# A nanobody against the ATP-binding protein FbpC 2

The target was the bacterial Fe(3+) ion import ATP-binding protein FbpC 2.

Target sequence: MENKNIIIHDLIIPHINKKIDIELVRGLNYLRGDNGCGKTLLLDYIAGLRKQKKALIQGNESIIYINQTIFFSDRLLGKDFLMFVYRLDSIKNEKITFENYIKSFYGDSEKSKFVFELIGKQWGMLSCGEKNFLYAVILLSLQREWYILDEPFAFIDETRKKFLWDMIEEKVNVGKGIILTSHEEQEWIEGKAHIIEFTETGIKNYN

Starting nanobody, numbered sequentially along the chain: DVQLVESGGGLVQPGGSLRLSCAASESIFSNDTMAWYRQGPGEQRELVAVILGERTTLYADSVKGRFTISRDNAKNMVYLLMSNLRPEDTAVYYCNRGGRDPWGQGTQVTVSS

Here is the predicted structure of the unmutated complex.
């Protein structure tokens, strides 16, 4: 199957006083701009959470929105969330499938063991950063063509940020689309990411 | 303690659309998982759509691309927009907080020519 970009025509965002045309490319797309500039609203349209009758949005049929935090009962285990999500996606042998995916990054290392320890804990016992990390890890393990990552690094320690970056890089390397917002800039973003910048008067695309 | 009341069901032709609504008796916090389930005649309830927090949506394979879950926390509402309906979508539809008791009465959706 050919890898399709997401194409947006004639979208109107209230803070911008003209119709917007945007192309999101396979690989990494980085949304840049000041807070309150319309990034979340654009992401809502890309994810299909908002619709606009006169605008065209194509290519977003297989997409998941991954944002910060918390959705799940404090008394349930992390593995209960894993099972819930995997079963809805019709993934068989859920625990083994997840464990093999995690091991594909770091084998039987302490990094992998940490993830397996987290899924064994009650959700309410996890720190905010641990919740954000586990949430993102589990959702990134799902098969989609596009992933929106809206501030995915908030409250996450440096070791876990590296893990999330390795997962993002894997998605890029296999031809998926990533749409990222983050305060955490990395050197490899420059020169590898398609930059979409919000200004007070419009949206600009850069390579 | 939270009562959930489903509405918006009815009889519709194949290919038609319906919008189901779920009214909550108390505030639904933005971080609560909300879901739609359905139960056909003689079948067990099955999960068809879930919204995690405000923006993460997941769907059963049988409804992907046809159903859309959404929520309006200011109104204590959860919605299921159903399009391109098929006879196999005929069921009683329930909204629920992650499968917990109690369940509401549900709303009947019947897809028939």
């Amino acid at each position: 199957m050919e890898n399709k970009n997401i194409i947006i025509h004639d979208l109107i965002i209230p803070h911008i006083n003209k119709k917007i045309d945007i192309e999101l490319v396979r690989g990494l797309n980085y949304l840049r701009g000041d807070n309150g500039c319309g990034k979340t609203l654009l992401l809502d349209y890309i994810a299909g959470l908002r619709k606009q009758k006169k605008a065209l949005i194509q290519g977003n049929e297989s997409i998941i929105y991954i944002n910060q935090t918390i959705f799940f009962s404090d008394r349930l285990l992390g593995k209960d969330f894993l099972m819930f999500v995997y079963r809805l996606d019709s993934i068989k042998n859920e625990k083994i499938t997840f464990e093999n995916y995690i091991k594909s990054f770091y084998g039987d290392s302490e990094k992998s063991k940490f993830v397996f320890e987290l899924i064994g804990k009650q959700w309410g016992m996890l720190s905010c950063g641990e919740k954000n990390f586990l949430y993102a890890v589990i959702l990134l393990s799902l098969q989609r063509e596009w992933y929106i990552l809206d501030e995915p690094f908030a409250f996450i320690d440096e070791t876990r940020k590296k893990f999330l970056w390795d997962m993002i890089e894997e998605k890029v390397n296999v031809g998926k689309g990533i749409i990222l917002t983050s305060h955490e800039e990395q050197e490899w973003i420059e020169g590898k990411a398609h930059i979409i910048e919000f200004t007070e008067t419009g949206i600009k695309n850069y390579n | 303690d939270v009562q959930l009341v489903e509405s918006g069901g009815g009889l519709v032709q194949p290919g038609g659309s319906l919008r189901l609504s779920c009214a909550a008796s108390e505030s639904i916090f933005s971080n609560d998982t909300m879901a739609w389930y359905r139960q056909g005649p003689g079948e067990q309830r099955e999960l068809v759509a879930v919204i995690l927090g405000e923006r993460t949506t997941l769907y059963a394979d049988s409804v992907k691309g046809r159903f859309t879950i959404s929520r309006d926390n200011a109104k204590n509402m959860v919605y299921l927009l159903m399009s391109n309906l098929r006879p196999e979508d005929t069921a009683v539809y329930y909204c629920n907080r992650g499968g917990r008791d109690p369940w509401g009465q549900g709303t009947q959706v019947t897809v028939s020519s």

Every structure and every effect on binding described here was computed, and none was measured.

## 1. R55K and Y59F

The first mutant altered two CDR2 residues of the starting design. R55 formed a salt bridge with target D44 and lay against L49 and Y65, while Y59 only grazed target L88. By the model, the mutant was about as likely to bind as its parent, which remained the incumbent, the best design so far.

K55 preserved arginine's contacts and reached target N67, to which binder T56 gained a hydrogen bond. F59 stayed peripheral. Both substitutions probably conserved the chemistry that mattered.

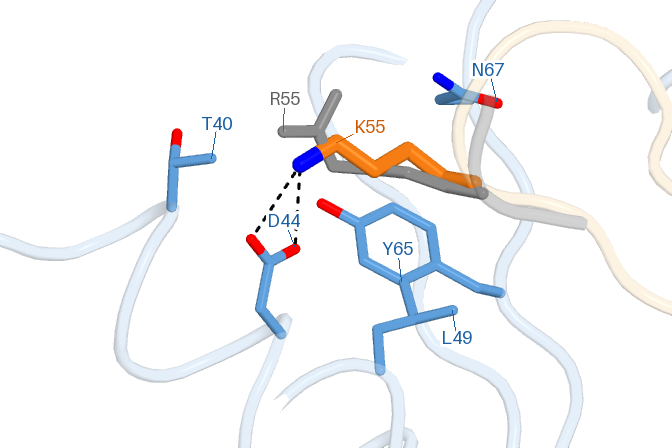
R55K beside target T40, D44, L49, Y65 and N67, with the old side chain gray, the new one orange and target residues blue. These views use one predicted model apiece and draw its polar contacts as dashes; the text goes by what most predictions agree on, which may be fewer bonds.

## 2. R100Y

R100, in CDR3, had no persistent contact with the target. Replacing it with tyrosine made binding more likely in the model, and the mutant became the incumbent.

Y100 rested against S73 in a target loop and hydrogen-bonded to it. The gain plausibly came from putting an idle position to work.

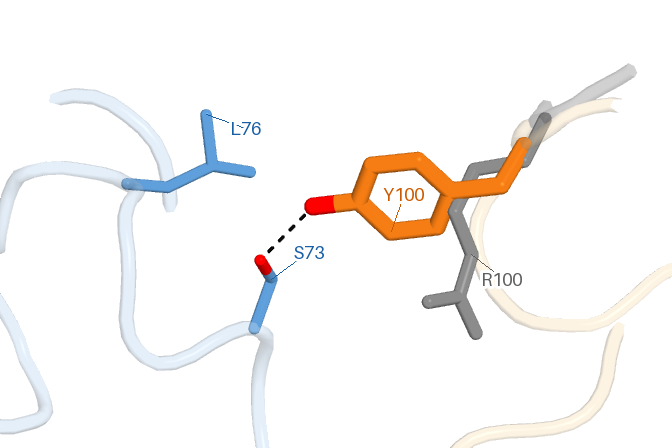
R100Y with target S73 and L76.

## 3. T56I

T56, in CDR2, packed against target I64, Y65 and Y135 and hydrogen-bonded to Y135 and the backbone of Y65. The model judged the isoleucine mutant far less likely to bind, and threonine was kept.

No reliable binding pose emerged. Isoleucine shares threonine's branching but is larger and lacks the hydroxyl, suggesting that this site needed a compact hydrogen-bonding group.

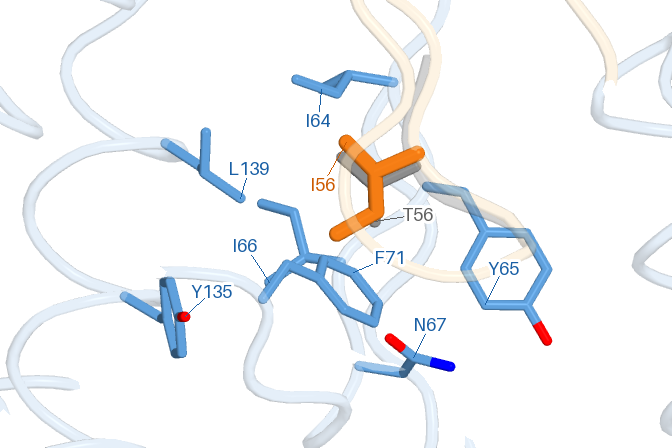
T56I among target I64, Y65, I66, N67, F71, Y135 and L139.

## 4. R55T

This mutation put a short, neutral side chain in place of the arginine that paired with target D44 and leaned on L49 and Y65. The predicted likelihood of binding fell sharply, so R55 stayed.

T55 still touched L49 and Y65 and formed a hydrogen bond to target N67, but the salt bridge was gone. The new bond was apparently a poor substitute for the charge pair that lysine had preserved.

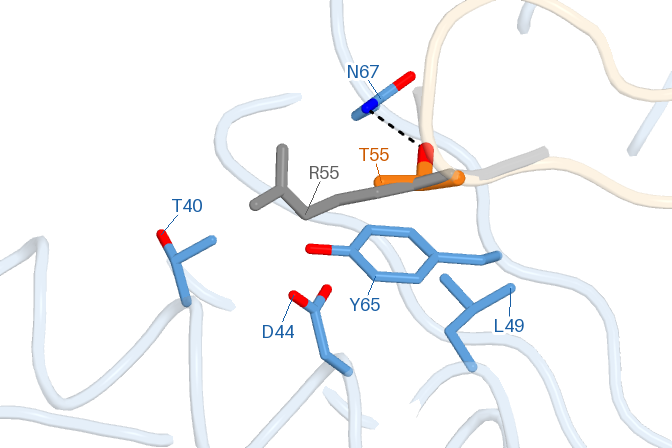
R55T with target T40, D44, L49, Y65 and N67.

## 5. V50T

V50, in CDR2, sat against F84 and L88 on a target helix. With threonine there, the nanobody was more likely to bind, by the model, and this mutant took over as incumbent.

T50 touched the same residues, while binder L52 lost contact with target I70. These contacts did not explain why a polar group was favored beside a hydrophobic surface.

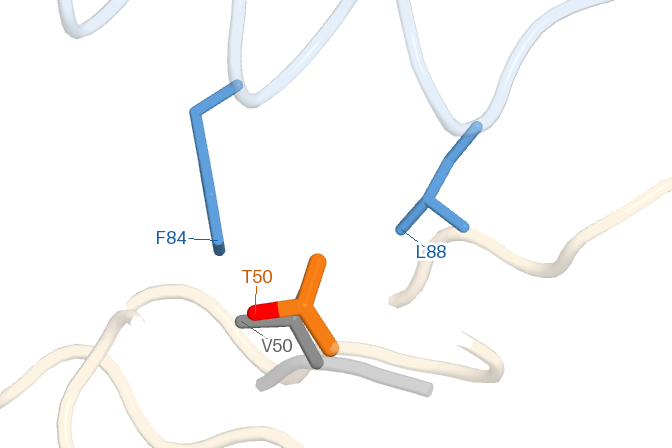
V50T against target F84 and L88.

## 6. R55M

Methionine, long but uncharged, was tried in place of R55, the partner of target D44, L49 and Y65. The model rated this mutant less likely to bind, and it was discarded.

M55 packed against target L43, D44, L49 and Y65. Binder A35 also gained contact with target F84, and binder L52 with target L139. Added packing may explain why methionine cost less than threonine, but the series as a whole pointed to a preference for positive charge.

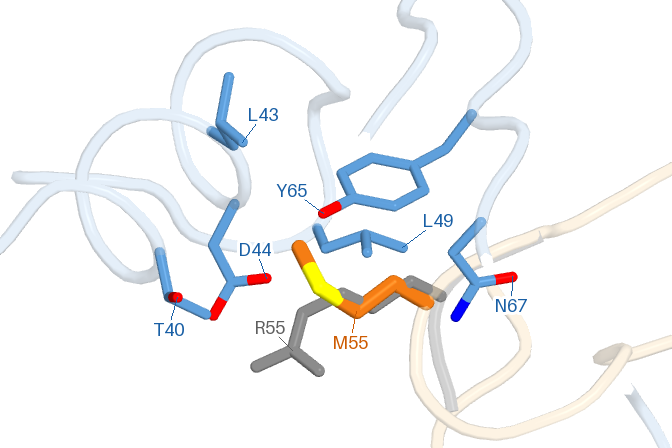
R55M with target T40, L43, D44, L49, Y65 and N67.

## 7. L58V and Y59W

In CDR2, L58 nestled against V85 and L88 of the target helix, while Y59 merely brushed L88. Mutating them to valine and tryptophan left a design far less likely to bind, according to the model. Neither mutation was carried forward.

The complex could not be modelled with confidence. Valine may have been too short or tryptophan too bulky, and the pairing left the cause unresolved.

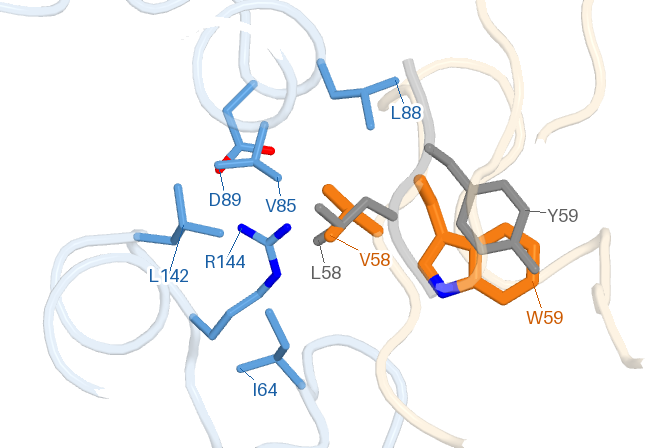
L58V and Y59W near target I64, V85, L88, D89, L142 and R144.

## 8. D32N

D32, in CDR1, made only glancing contact with target F71. Exchanging its carboxylate for an amide lowered the predicted likelihood of binding, and the incumbent stood.

N32 skimmed target F71 and S73, and binder T56 gained packing against target Y135. However, binder N31 lost its main-chain hydrogen bond with F71. Aspartate may therefore have helped indirectly, by positioning CDR1.

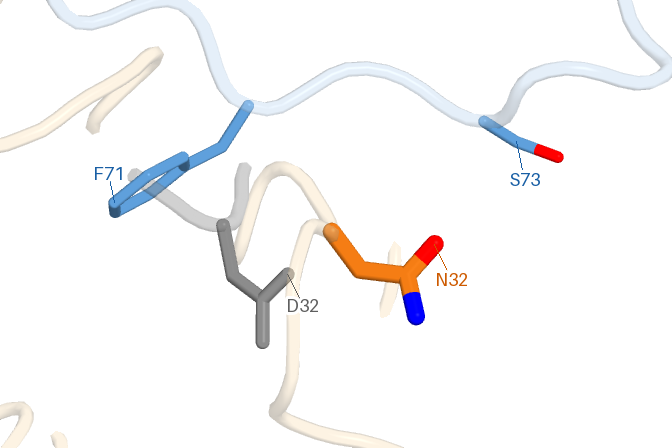
D32N beside target F71 and S73.

## 9. D32K and L52I

This mutant reversed the charge of D32, at the fringe of target F71, and moved the branch point of L52, a CDR2 residue resting on target F81. By the model it was much less likely to bind, and both mutations were dropped.

K32 remained marginal, while I52 touched target F81 and Y135, so the contacts offered no clear explanation. Either losing aspartate again or reshaping position 52 could have been responsible.

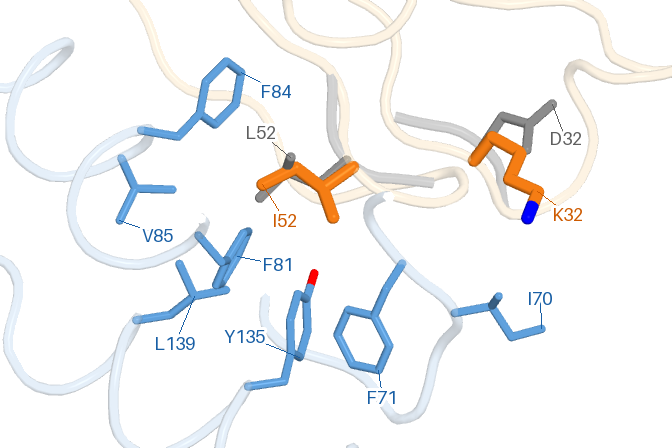
L52I and D32K with target I70, F71, F81, F84, V85, Y135 and L139.

## 10. T33V and T57I

T33, in CDR1, hydrogen-bonded to the backbone of target F71 and touched F84. T57, in CDR2, scarcely reached target L49. With valine and isoleucine in their places, the model found binding more likely, and the double mutant became the incumbent.

V33 gave up the hydrogen bond and packed against target I70 and F84, while I57 settled onto L49. Binder A35 gained contact with F84, although binder L58 lost target V85. Better matching of nonpolar surfaces probably outweighed the losses, but neither mutation could be credited alone.

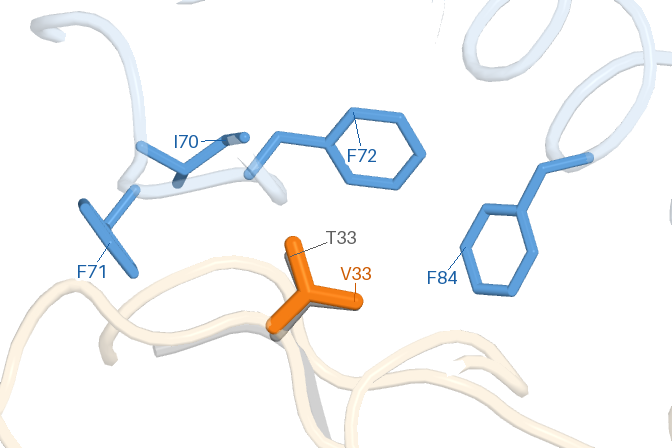
T33V with target I70, F71, F72 and F84.

## 11. T50A and G98Y

T50 lay against target F84 and L88, and G98, in CDR3, hardly touched F84. The mutant shrank the first to alanine and gave the second an aromatic side chain. It was more likely to bind, by the model, and replaced the incumbent.

A50 touched only F84. Y98 packed among target F72, L76, F81 and F84 and hydrogen-bonded to the backbone of D80 and F81. Binder L58 regained target V85 but lost I64. Tyrosine suited the site, offering a ring to the hydrophobic cluster and a hydroxyl to the main chain, though its contribution was not separated from alanine's.

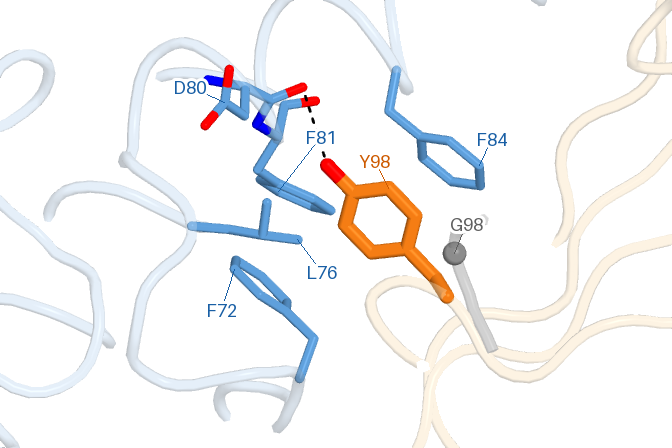
G98Y among target F72, L76, D80, F81 and F84.

## 12. L52T

L52, which now packed against target F81 and Y135, was changed to threonine. Binding became far less likely in the model, and leucine was retained.

The mutant had no dependable pose. A short polar residue presumably covered these aromatic rings poorly. Like isoleucine, threonine also branches next to the backbone, so shape may have mattered too.

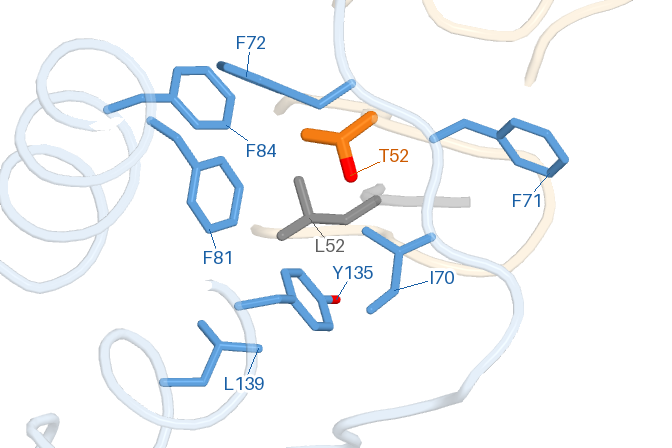
L52T with target I70, F71, F72, F81, F84, Y135 and L139.

## 13. L58Q

Glutamine replaced L58 at its contact with target V85 and L88. The model considered this mutant much less likely to bind than the incumbent, and it was set aside.

No convincing complex was predicted. Glutamine had enough reach, but its amide was probably ill suited to these hydrocarbon side chains.

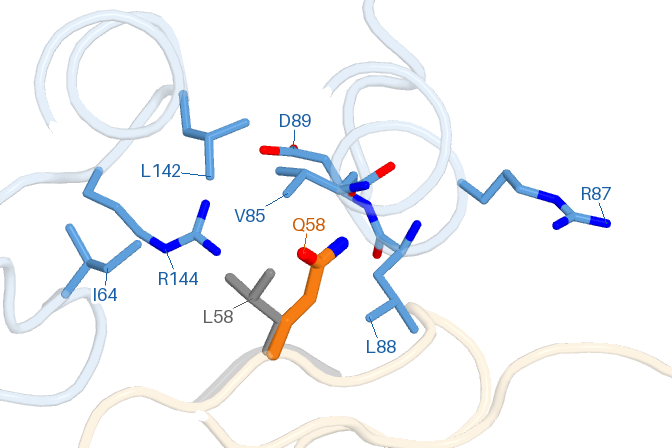
L58Q, laid onto the incumbent's pose, near target I64, V85, R87, L88, D89, L142 and R144.

## 14. L58S

Serine was next to replace the leucine facing target V85 and L88. The predicted chance of binding dropped steeply, leaving the incumbent in place.

Again the pose was uncertain. Small and polar, serine probably left the hydrophobic patch uncovered. Together with glutamine, it suggested that nonpolar bulk mattered here.

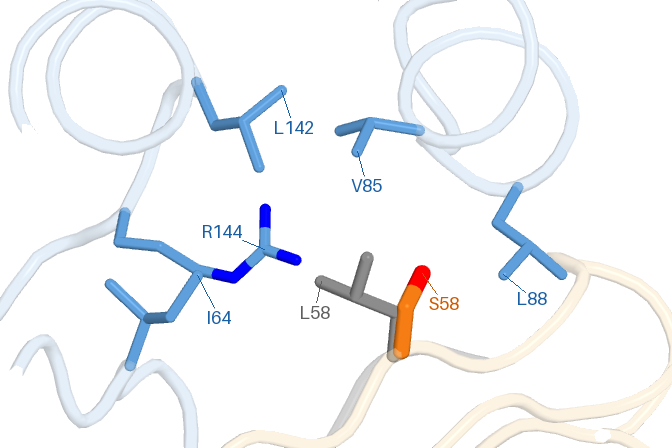
L58S, laid onto the incumbent's pose, near target I64, V85, L88, L142 and R144.

## 15. G53L

G53, in CDR2, just grazed I70 in a target loop. A leucine here made the nanobody far less likely to bind, by the model, so glycine stayed.

The model could not place this mutant confidently. There may have been no room for a side chain, or CDR2 may have needed a backbone conformation that glycine adopts most easily.

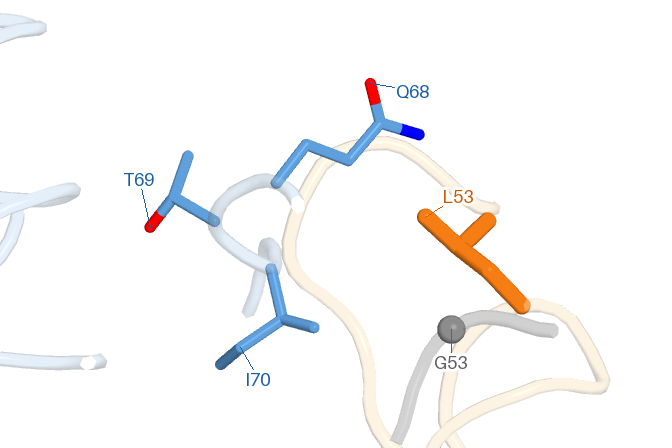
G53L, laid onto the incumbent's pose, beside target Q68, T69 and I70.

## 16. N31G

N31, in CDR1, packed against target F71 and shared a main-chain hydrogen bond with it. Mutation to glycine left the predicted likelihood of binding essentially unchanged, and the incumbent was kept.

G31 lost the packing but preserved the hydrogen bond, suggesting that this position contributed mainly through its backbone.

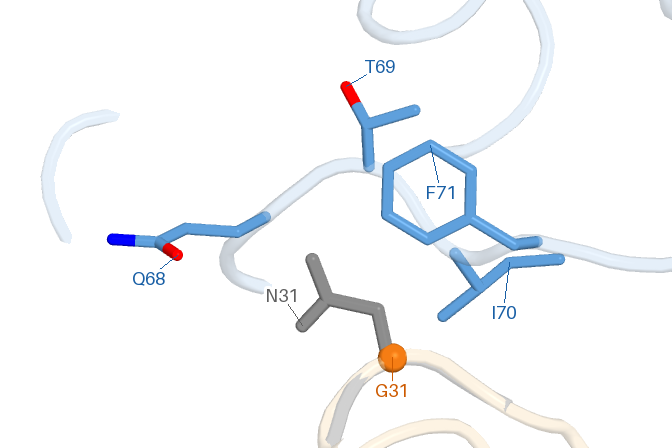
N31G with target Q68, T69, I70 and F71.

## 17. N31P and L58Y

This mutant placed proline at N31, the backbone partner of target F71, and tyrosine at L58, which faced target V85 and L88. By the model it was far less likely to bind, and it was not adopted.

It yielded no trustworthy pose. Proline restricts the backbone and lacks an amide hydrogen, which could have disrupted pairing with F71, while tyrosine may have been too large for leucine's place. Either could account for the loss.

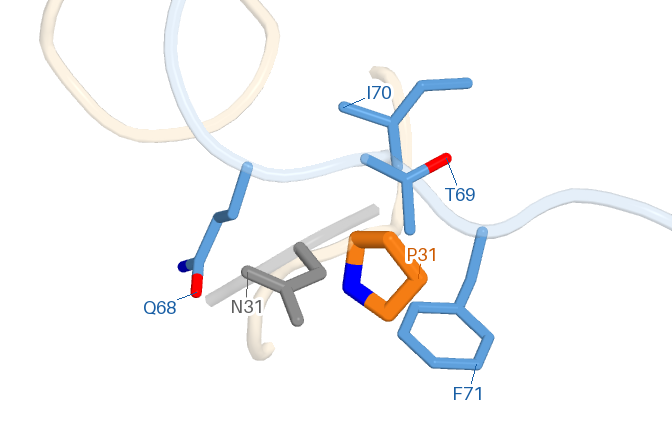
N31P, laid onto the incumbent's pose, beside target Q68, T69, I70 and F71.

## The resulting design

The best design overall was mutant 11, which differed from the start by T33V, V50A, T57I, G98Y and R100Y. The model gave it a confident interface and rated it far more likely to bind than the starting nanobody.

Final sequence: DVQLVESGGGLVQPGGSLRLSCAASESIFSNDVMAWYRQGPGEQRELVAAILGERTILYADSVKGRFTISRDNAKNMVYLLMSNLRPEDTAVYYCNRYGYDPWGQGTQVTVSS

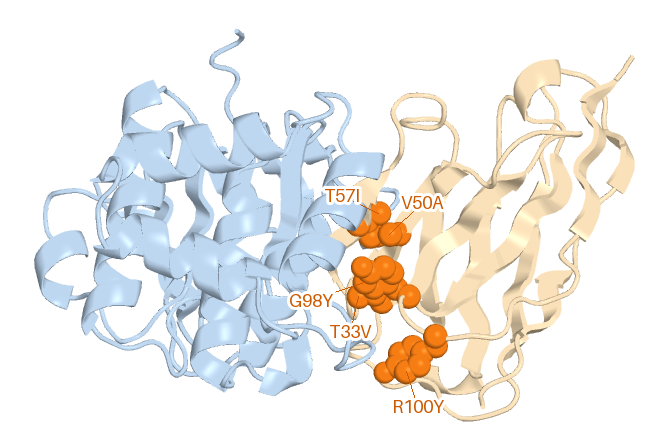
The final complex, with the target pale blue, the binder pale orange and side chains that differ from the start as orange spheres.

## What the target wants from a binder

The predictions favored broad coverage of the target's hydrophobic helical face at F81, F84, V85 and L88. Binder L52 and L58 appeared central, and no mutant replacing either fared well. Framework L47 also covered this face but was never varied. The favored combinations added a small residue at binder position 50, nonpolar side chains at 33 and 57, and tyrosine at 98 among target F72, L76, F81 and F84.

Around this core, the model preferred specific polar contacts: a positive side chain at binder position 55 for target D44, threonine at 56 for target Y135 and the Y65 backbone, and tyrosine at 100 for target S73. It also favored main-chain pairing between binder position 31 and target F71, perhaps supported by binder D32.

The changes to avoid, by these predictions, were polar residues at binder positions 52 and 58, a neutral residue at 55, loss of the hydroxyl at 56 or the aspartate at 32, and bulk at G53.